Substitutions in a nanobody designed against a PqqD family protein

The starting design is a 126-residue nanobody (VHH) modelled against a PqqD family protein from Lactobacillales. It sits across a strand and neighbouring helices of the target, which it meets mainly through its CDR2 and CDR3 loops. All structures and effects described here come from computational prediction, and none is measured.

Target sequence: MFELLLDTEFLTFSDQAVLVKEGYIFEINETGEEIIRMIIKGNDIDDIKLYLFEKFNVVDKHELDNDVDNFVEFLLKNELARRVL

Starting design: QVQLVESGGGSVQAGGSLRLSCAASGNTSSIKVFGWFRQAPGKEREGVAALYTPFQVKYYADSVKGRFTVSLDNAKNTVYLQMNSLKPEDTALYYCAAGTTVGDLGTLNPDDYDYWGQGTQVTVSA

Structure prediction before any mutation:
Amino acid sequence: MFELLLDTEFLTFSDQAVLVKEGYIFEINETGEEIIRMIIKGNDIDDIKLYLFEKFNVVDKHELDNDVDNFVEFLLKNELARRVL
Amino acid sequence: QVQLVESGGGSVQAGGSLRLSCAASGNTSSIKVFGWFRQAPGKEREGVAALYTPFQVKYYADSVKGRFTVSLDNAKNTVYLQMNSLKPEDTALYYCAAGTTVGDLGTLNPDDYDYWGQGTQVTVSA
């Protein structure tokens, strides 16, 4: 399980989502935005991977899983999110 | 191994625009972040923009925010830097970089990048 840290702000515009941490502004794409919204709703990483696999009709599930893992690594390393458990 | 080749540098008057390209080849699936850096004569190399793959999370140095845009064409393994509203202080040798690990906040530390291009010169005249 993952959650955004309390001081991580998630802001959205009509066509641009951002994460803000301590003055750092990270622009994220639509897929990243969907992942963030699923994290906020309490979905775990396996739920996120399954959702994206079905939504995008993905050909290479291993590539998708790695892509999601890399995004979560980005969130953890930049202290935008933390593991909960 | 990853190879990076920059192009698109040149001379332009202040207020103008340039688009830099960085073609990546080799083991590109290992790349987790692309960075653009620049170095003016007599100054230290500084980070300009970072793009985290594959969901293209973007981060910009304050000095270029709103003027520069980084992007990635996954099909071509090519990262771009669109530079608008150029100023004389943007004059520098611009480097493309790639990292196989995710760096700390705002990955603009050159030590977080494993592969570097040769650089492309950008000159902005007043």
């Amino acid at each position: 399980m993952f959650e955004l840290l309390l001081d991580t702000e998630f802001l959205t515009f009509s066509d641009q989502a951002v994460l803000v941490k301590e003055g750092y502004i990270f622009e994220i794409n639509e897929t990243g935005e969907e992942i963030i919204r699923m994290i906020i709703k309490g979905n775990d990483i396996d739920d996120i991977k399954l959702y994206l696999f079905e939504k995008f009709n993905v050909v290479d599930k291993h590539e998708l899983d790695n892509d999601v893992d890399n995004f979560v690594e980005f969130l953890l390393k930049n202290e935008l999110a933390r593991r909960v458990l | 191994q990853v190879q990076l080749v920059e192009s698109g540098g040149g001379s332009v008057q202040a207020g103008g625009s340039l688009r830099l390209s960085c073609a990546a080849s080799g083991n590109t699936s290992s790349i987790k972040v692309f960075g653009w850096f620049r170095q003016a004569p007599g100054k230290e190399r500084e980070g300009v923009a970072a793009l985290y793959t594959p969901f293209q999370v973007k981060y910009y140095a304050d000095s270029v925010k709103g003027r520069f845009t980084v992007s990635l064409d996954n099909a071509k393994n090519t990262v771009y830097l669109q530079m608008n509203s150029l100023k004389p202080e943007d004059t520098a040798l611009y480097y493309c970089a790639a990292g196989t690990t995710v760096g700390d906040l705002g990955t603009l530390n050159p030590d977080d990048y494993d592969y570097w291009g040769q650089g492309t010169q950008v000159t902005v005249s007043a």

Numbering is sequential along each chain and follows no antibody scheme. In CDR2, binder Phe55 nestles among target Thr31, Ile35, Asp67 and Phe71, binder Val57 lies against target Phe26, Ile28, Phe71 and Phe74, and binder Lys58 and Tyr59 run along the target strand. CDR3 covers the end of a target helix around Lys77 and Asn78. Salt bridges join binder Lys32, in CDR1, to target Glu73, and binder Asp104 to target Lys77. Each candidate is made from and compared with the baseline, the best design so far, which is initially this one.

By the model's reckoning, changing phenylalanine 55 to lysine gives a far weaker binder than the baseline. The phenylalanine occupies a largely nonpolar site between target helices and hydrogen-bonds through its backbone to target Asn29. The candidate cannot be placed reliably, probably because lysine removes the ring and brings a charge that is costly to bury.

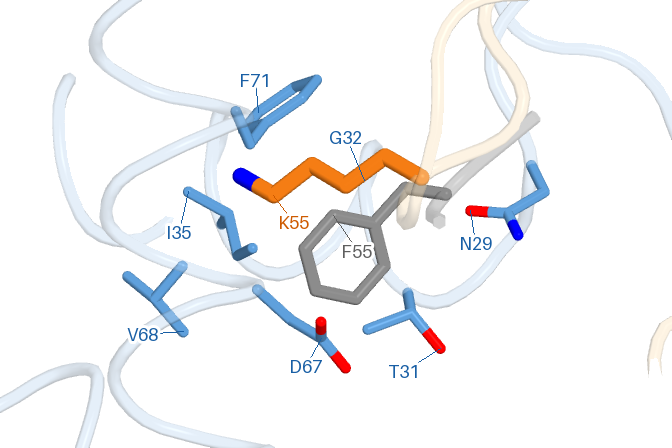
Phenylalanine 55 (gray) to lysine (orange), laid onto the baseline pose, with target residues including Ile35 and Phe71 in blue. Throughout, dashed lines are the polar contacts of just the one model drawn; the text counts only contacts that most of the models share.

If the binder takes on phenylalanine 55 to threonine and lysine 58 to arginine, its engagement with the target will likely be severely impaired. No dependable binding geometry emerges. Threonine seems too short to fill the ring's place, whereas arginine could in principle keep the backbone hydrogen bond to target Glu27, but the two effects are not separated.

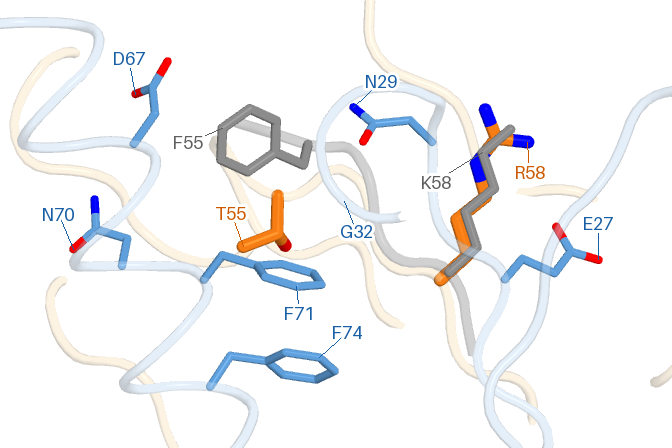
Phenylalanine 55 to threonine and lysine 58 to arginine, with target Glu27, Asn29 and Phe71.

The interface after changing leucine 105 to glutamate is predicted to be much less stable. In the baseline, this CDR3 leucine rests on target Tyr24 while its backbone bonds to target Asn78. The candidate's placement is uncertain, and a carboxylate is presumably a poor partner for the aromatic surface that leucine covers.

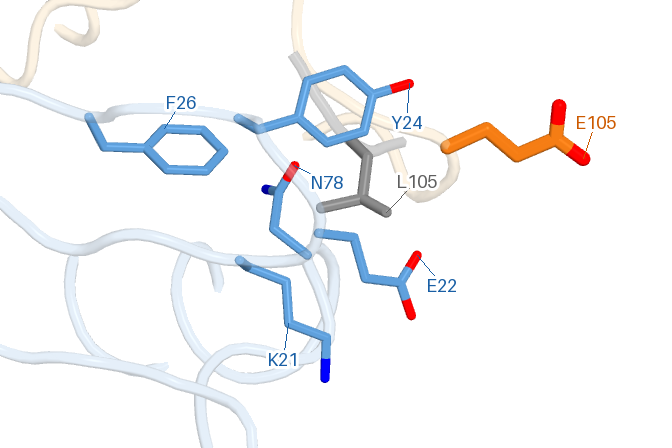
Leucine 105 to glutamate, with target Tyr24, Phe26 and Asn78.

Following the substitution of valine 102 to lysine, the modelled complex is far less stable. The valine lies against Glu73, Phe74 and Lys77 on the target helix. Lysine might pair with the glutamate, but it would also bring charge close to the phenylalanine and the target's own lysine. Without a trustworthy structure, this remains conjecture.

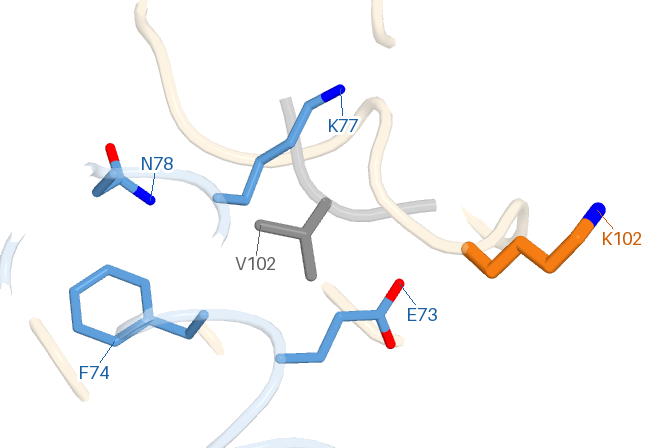
Valine 102 to lysine, laid onto the baseline pose, with target Glu73, Phe74 and Lys77.

What changing tyrosine 52 to arginine does to predicted binding is reduce it sharply. The tyrosine, in CDR2, meets the ring of target Phe74, whereas the arginine candidate finds no clear position on the target. The likely cost is again a charged group against a hydrophobic patch.

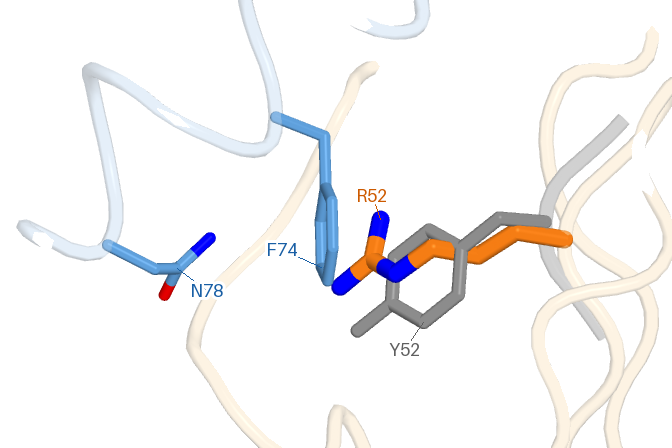
Tyrosine 52 to arginine, with target Phe74 and Asn78.

The next substitution is lysine 58 to tyrosine, and the binder's expected hold on the target is looser. The lysine pairs with target Glu27 backbone to backbone, a bond that tyrosine could also make. The candidate's binding mode is unresolved, and the baseline contacts do not explain the loss.

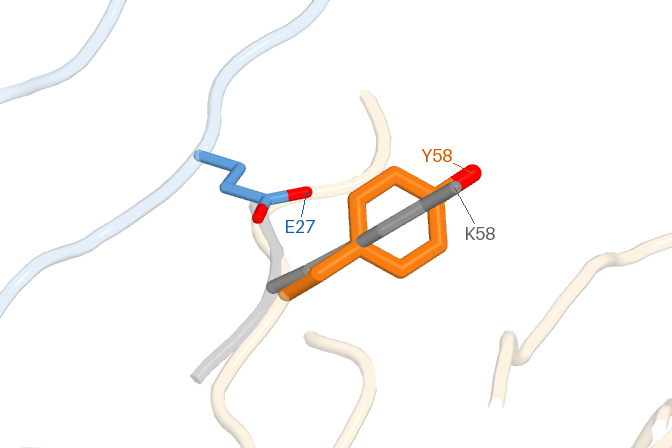
Lysine 58 to tyrosine, with target Glu27.

In the model's estimate, combining phenylalanine 55 to tryptophan with glutamine 56 to phenylalanine makes a much weaker binder. The glutamine only grazes target Glu27 and Asn29, while binder Phe55 is closely surrounded. Tryptophan may be too bulky for that site, although with two substitutions and no reliable arrangement of the complex, neither can be blamed alone.

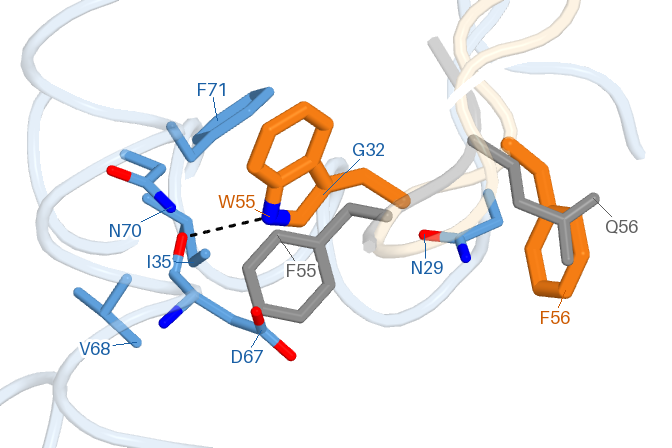
Phenylalanine 55 to tryptophan and glutamine 56 to phenylalanine, with target Asn29, Ile35 and Phe71.

If phenylalanine 55 goes to threonine and tyrosine 59 to histidine, engagement is expected to be greatly impaired. Binder Tyr59 normally lies on Tyr24 and Phe26 of the target strand. Both replacements are smaller and more polar, so they may erode hydrophobic contact at strand and helices together. The model settles on no convincing orientation.

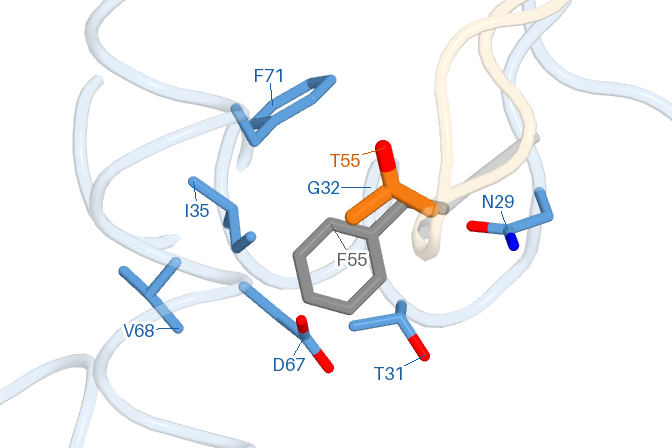
Phenylalanine 55 to threonine, with target Thr31, Ile35 and Phe71.

After tyrosine 52 to arginine together with valine 102 to tryptophan, the computed interface is less stable. Both original residues touch target Phe74, and the candidate has no well-defined placement. The loss is milder than with the arginine alone, so tryptophan may compensate in part, by a route the contacts do not reveal.

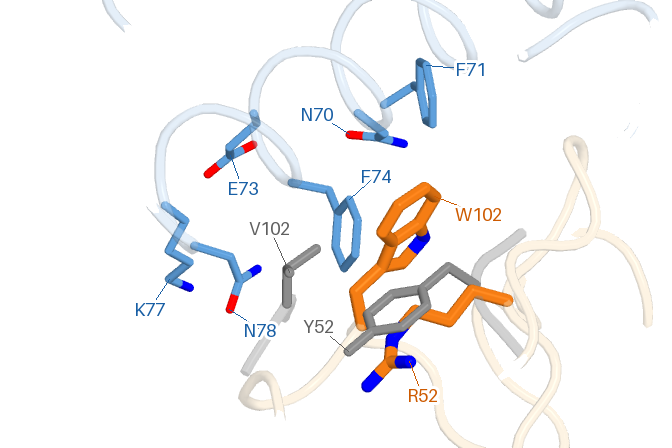
Valine 102 to tryptophan and tyrosine 52 to arginine, with target Glu73, Phe74 and Lys77.

Following the change of tyrosine 52 to histidine, the complex is predicted to be less stable. Histidine still reaches target Phe74, but its smaller, more polar ring probably suits that surface less well. The backbone hydrogen bond from binder Gly106 to target Asn78 also disappears, suggesting that the effect spreads into CDR3.

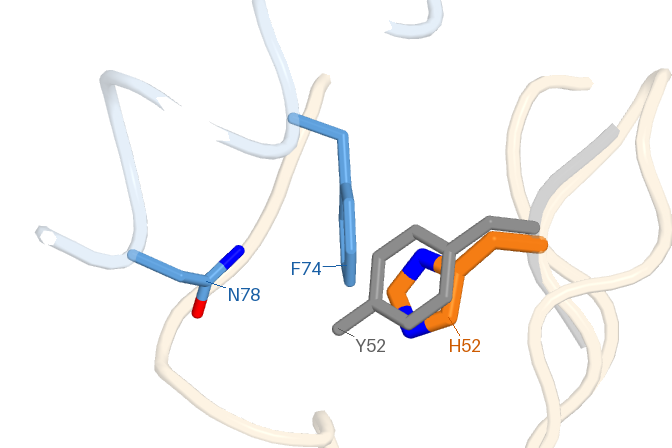
Tyrosine 52 to histidine, with target Phe74 and Asn78.

What phenylalanine 55 to lysine and leucine 105 to serine jointly do to modelled binding is reduce it greatly. They remove the nonpolar side chains that cover target Phe71 and Tyr24, respectively, and no credible complex results. The lysine causes a large loss by itself, so the serine's share is unknown.

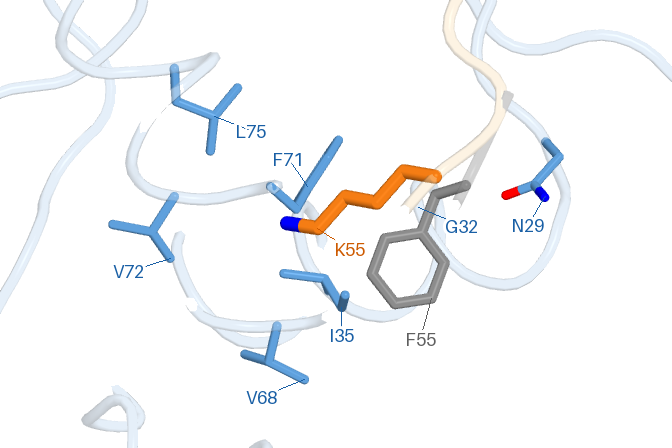
Phenylalanine 55 to lysine, laid onto the baseline pose, with target Ile35, Val68 and Phe71.

The next substitution is glycine 106 to arginine, and the predicted hold on the target is far tighter. Glycine offers only a backbone hydrogen bond to target Asn78. Arginine extends over target Tyr24, Phe26 and Asn78 and forms a salt bridge with Glu79, so its long cationic side chain appears well matched to aromatic rings beside an acid. Elsewhere, binder Tyr52 now touches target Asn70 and bonds to its backbone, and binder Leu105 reaches target Phe74, while binder Lys32 loses its salt bridge. This candidate becomes the baseline.

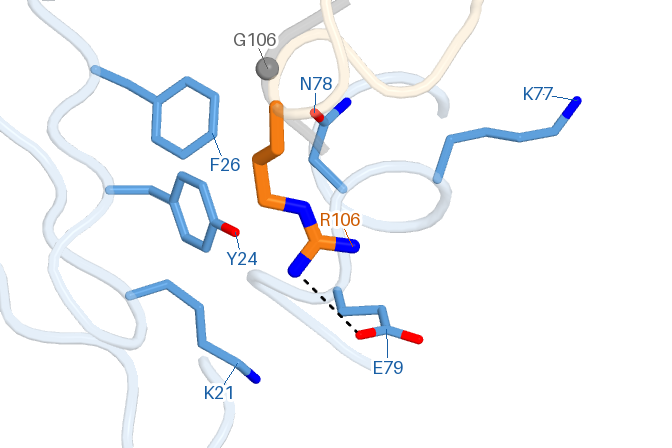
Glycine 106 to arginine, with target Tyr24, Phe26, Asn78 and Glu79.

By the model's reckoning, changing leucine 105 to isoleucine gives a weaker binder than the new baseline. Isoleucine keeps the contact with target Phe74 and the backbone bond to Asn78, and even adds target Phe26. The contacts therefore do not account for the loss, though branching next to the backbone may strain the loop.

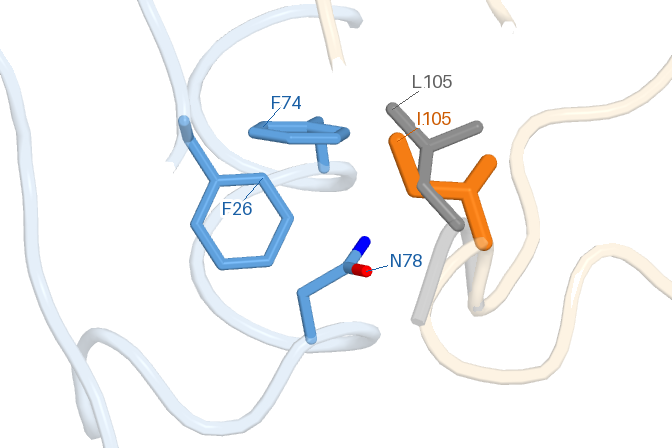
Leucine 105 to isoleucine, with target Phe26, Phe74 and Asn78.

If the binder takes on arginine 106 to valine, its engagement will likely be impaired. Valine makes no lasting contact with the target, forfeiting both the aromatic surface and the salt bridge to Glu79, and binder Tyr52 ceases to rest on target Asn70. Arginine's benefit thus seems to depend on reach and charge, beyond simply replacing a flexible glycine.

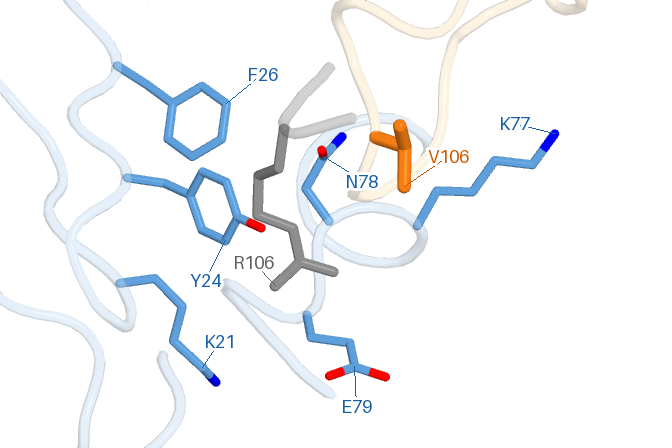
Arginine 106 to valine, with target Tyr24, Phe26 and Glu79.

The interface after changing valine 102 to tyrosine is computed to be far less stable. Tyrosine retains target Glu73 and Lys77 but trades Phe74 for Asn70. Binder Tyr52 loses its contacts with target Asn70, and binder Leu105 leaves target Phe74, suggesting that the large ring displaces its neighbours in this setting.

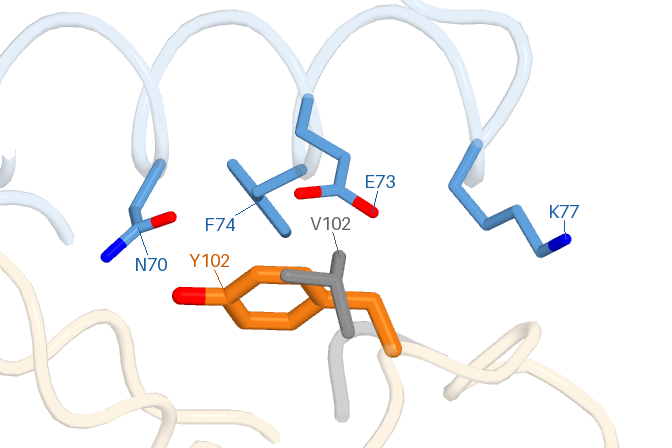
Valine 102 to tyrosine, with target Asn70, Glu73, Phe74 and Lys77.

Following proline 54 to alanine and glycine 103 to isoleucine, the modelled complex is more stable. Alanine keeps the proline's contacts with target Asp67 and Asn70 and adds Phe71. Isoleucine preserves the glycine's backbone bond to target Asn78, and binder Lys32 gains a hydrogen bond to target Asn70. Alanine may let CDR2 settle closer and isoleucine may stiffen CDR3, but their contributions cannot be separated. Both enter the baseline.

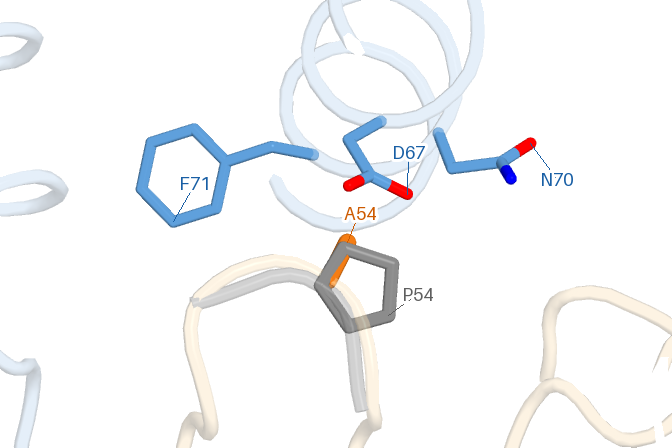
Proline 54 to alanine, with target Asp67, Asn70 and Phe71.

What changing tyrosine 52 to leucine does to predicted binding is improve it. In this baseline the tyrosine's contact is with target Phe74, which leucine retains. Binder Val102 gains target Asn70 and exchanges its packing against target Lys77 for a backbone hydrogen bond, while binder Lys32 loses its hydrogen bond to Asn70. Taken with the arginine and histidine candidates, this suggests that hydrophobicity matters more here than aromaticity. The leucine is carried forward.

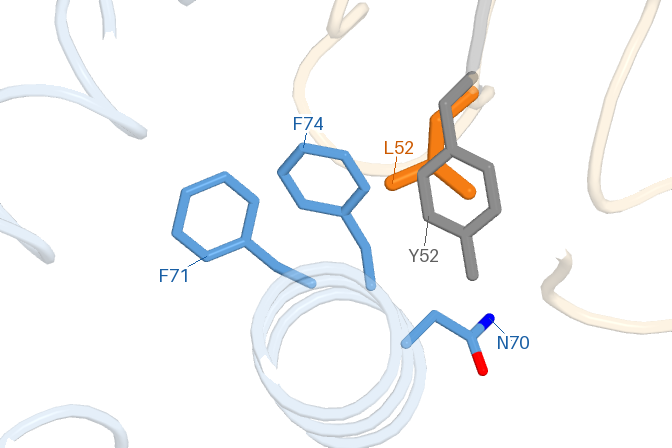
Tyrosine 52 to leucine, with target Asn70, Phe71 and Phe74.

The next substitutions are alanine 54 to isoleucine and tyrosine 59 to aspartate, and the expected hold is much looser. The model cannot position this candidate with any certainty. Isoleucine may crowd the target helix at Asp67, Asn70 and Phe71, and aspartate would put a charge where a ring covers target Tyr24 and Phe26. Either or both could be responsible.

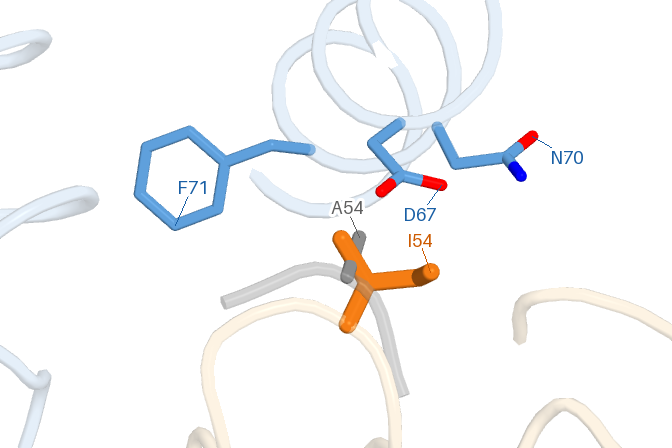
Alanine 54 to isoleucine, with target Asp67, Asn70 and Phe71.

The highest-ranked design carries tyrosine 52 to leucine, proline 54 to alanine, glycine 103 to isoleucine and glycine 106 to arginine. It is predicted to bind far better than the starting design, and its interface is modelled with confidence.

Final design: QVQLVESGGGSVQAGGSLRLSCAASGNTSSIKVFGWFRQAPGKEREGVAALLTAFQVKYYADSVKGRFTVSLDNAKNTVYLQMNSLKPEDTALYYCAAGTTVIDLRTLNPDDYDYWGQGTQVTVSA

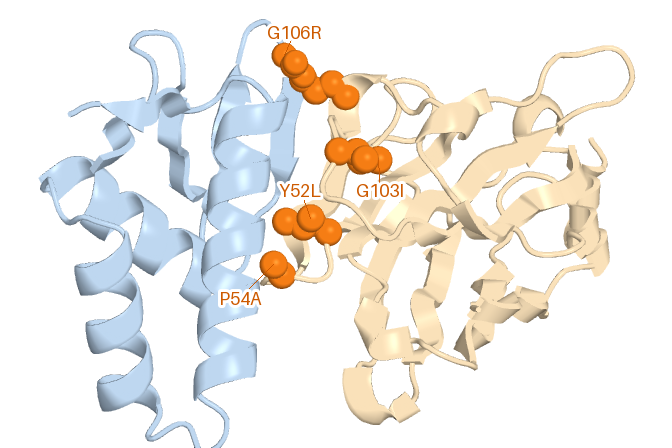
The final complex, with the target pale blue, the binder pale orange and the side chains that differ from the start as orange spheres.

Against this target, the predictions favor nonpolar cover for the aromatic surface formed by Tyr24, Phe26, Phe71 and Phe74. In the binder's CDR2, this means phenylalanine at 55 between the helices and leucine at 52 against target Phe74, supported by Val57 and Tyr59. In CDR3, it means a compact valine at 102, leucine in preference to isoleucine at 105, and a long, positive arginine at 106 that reaches target Glu79. Alanine at 54 and isoleucine at 103 are favored as a pair. Backbone hydrogen bonds to target Glu27, Asn29, Lys77 and Asn78 complete the interface, with lysine preferred to tyrosine at binder position 58. The predictions disfavor the charged replacements tried at binder positions 52, 55, 102 and 105, as well as histidine at 52, tyrosine at 102 and a short side chain at 106.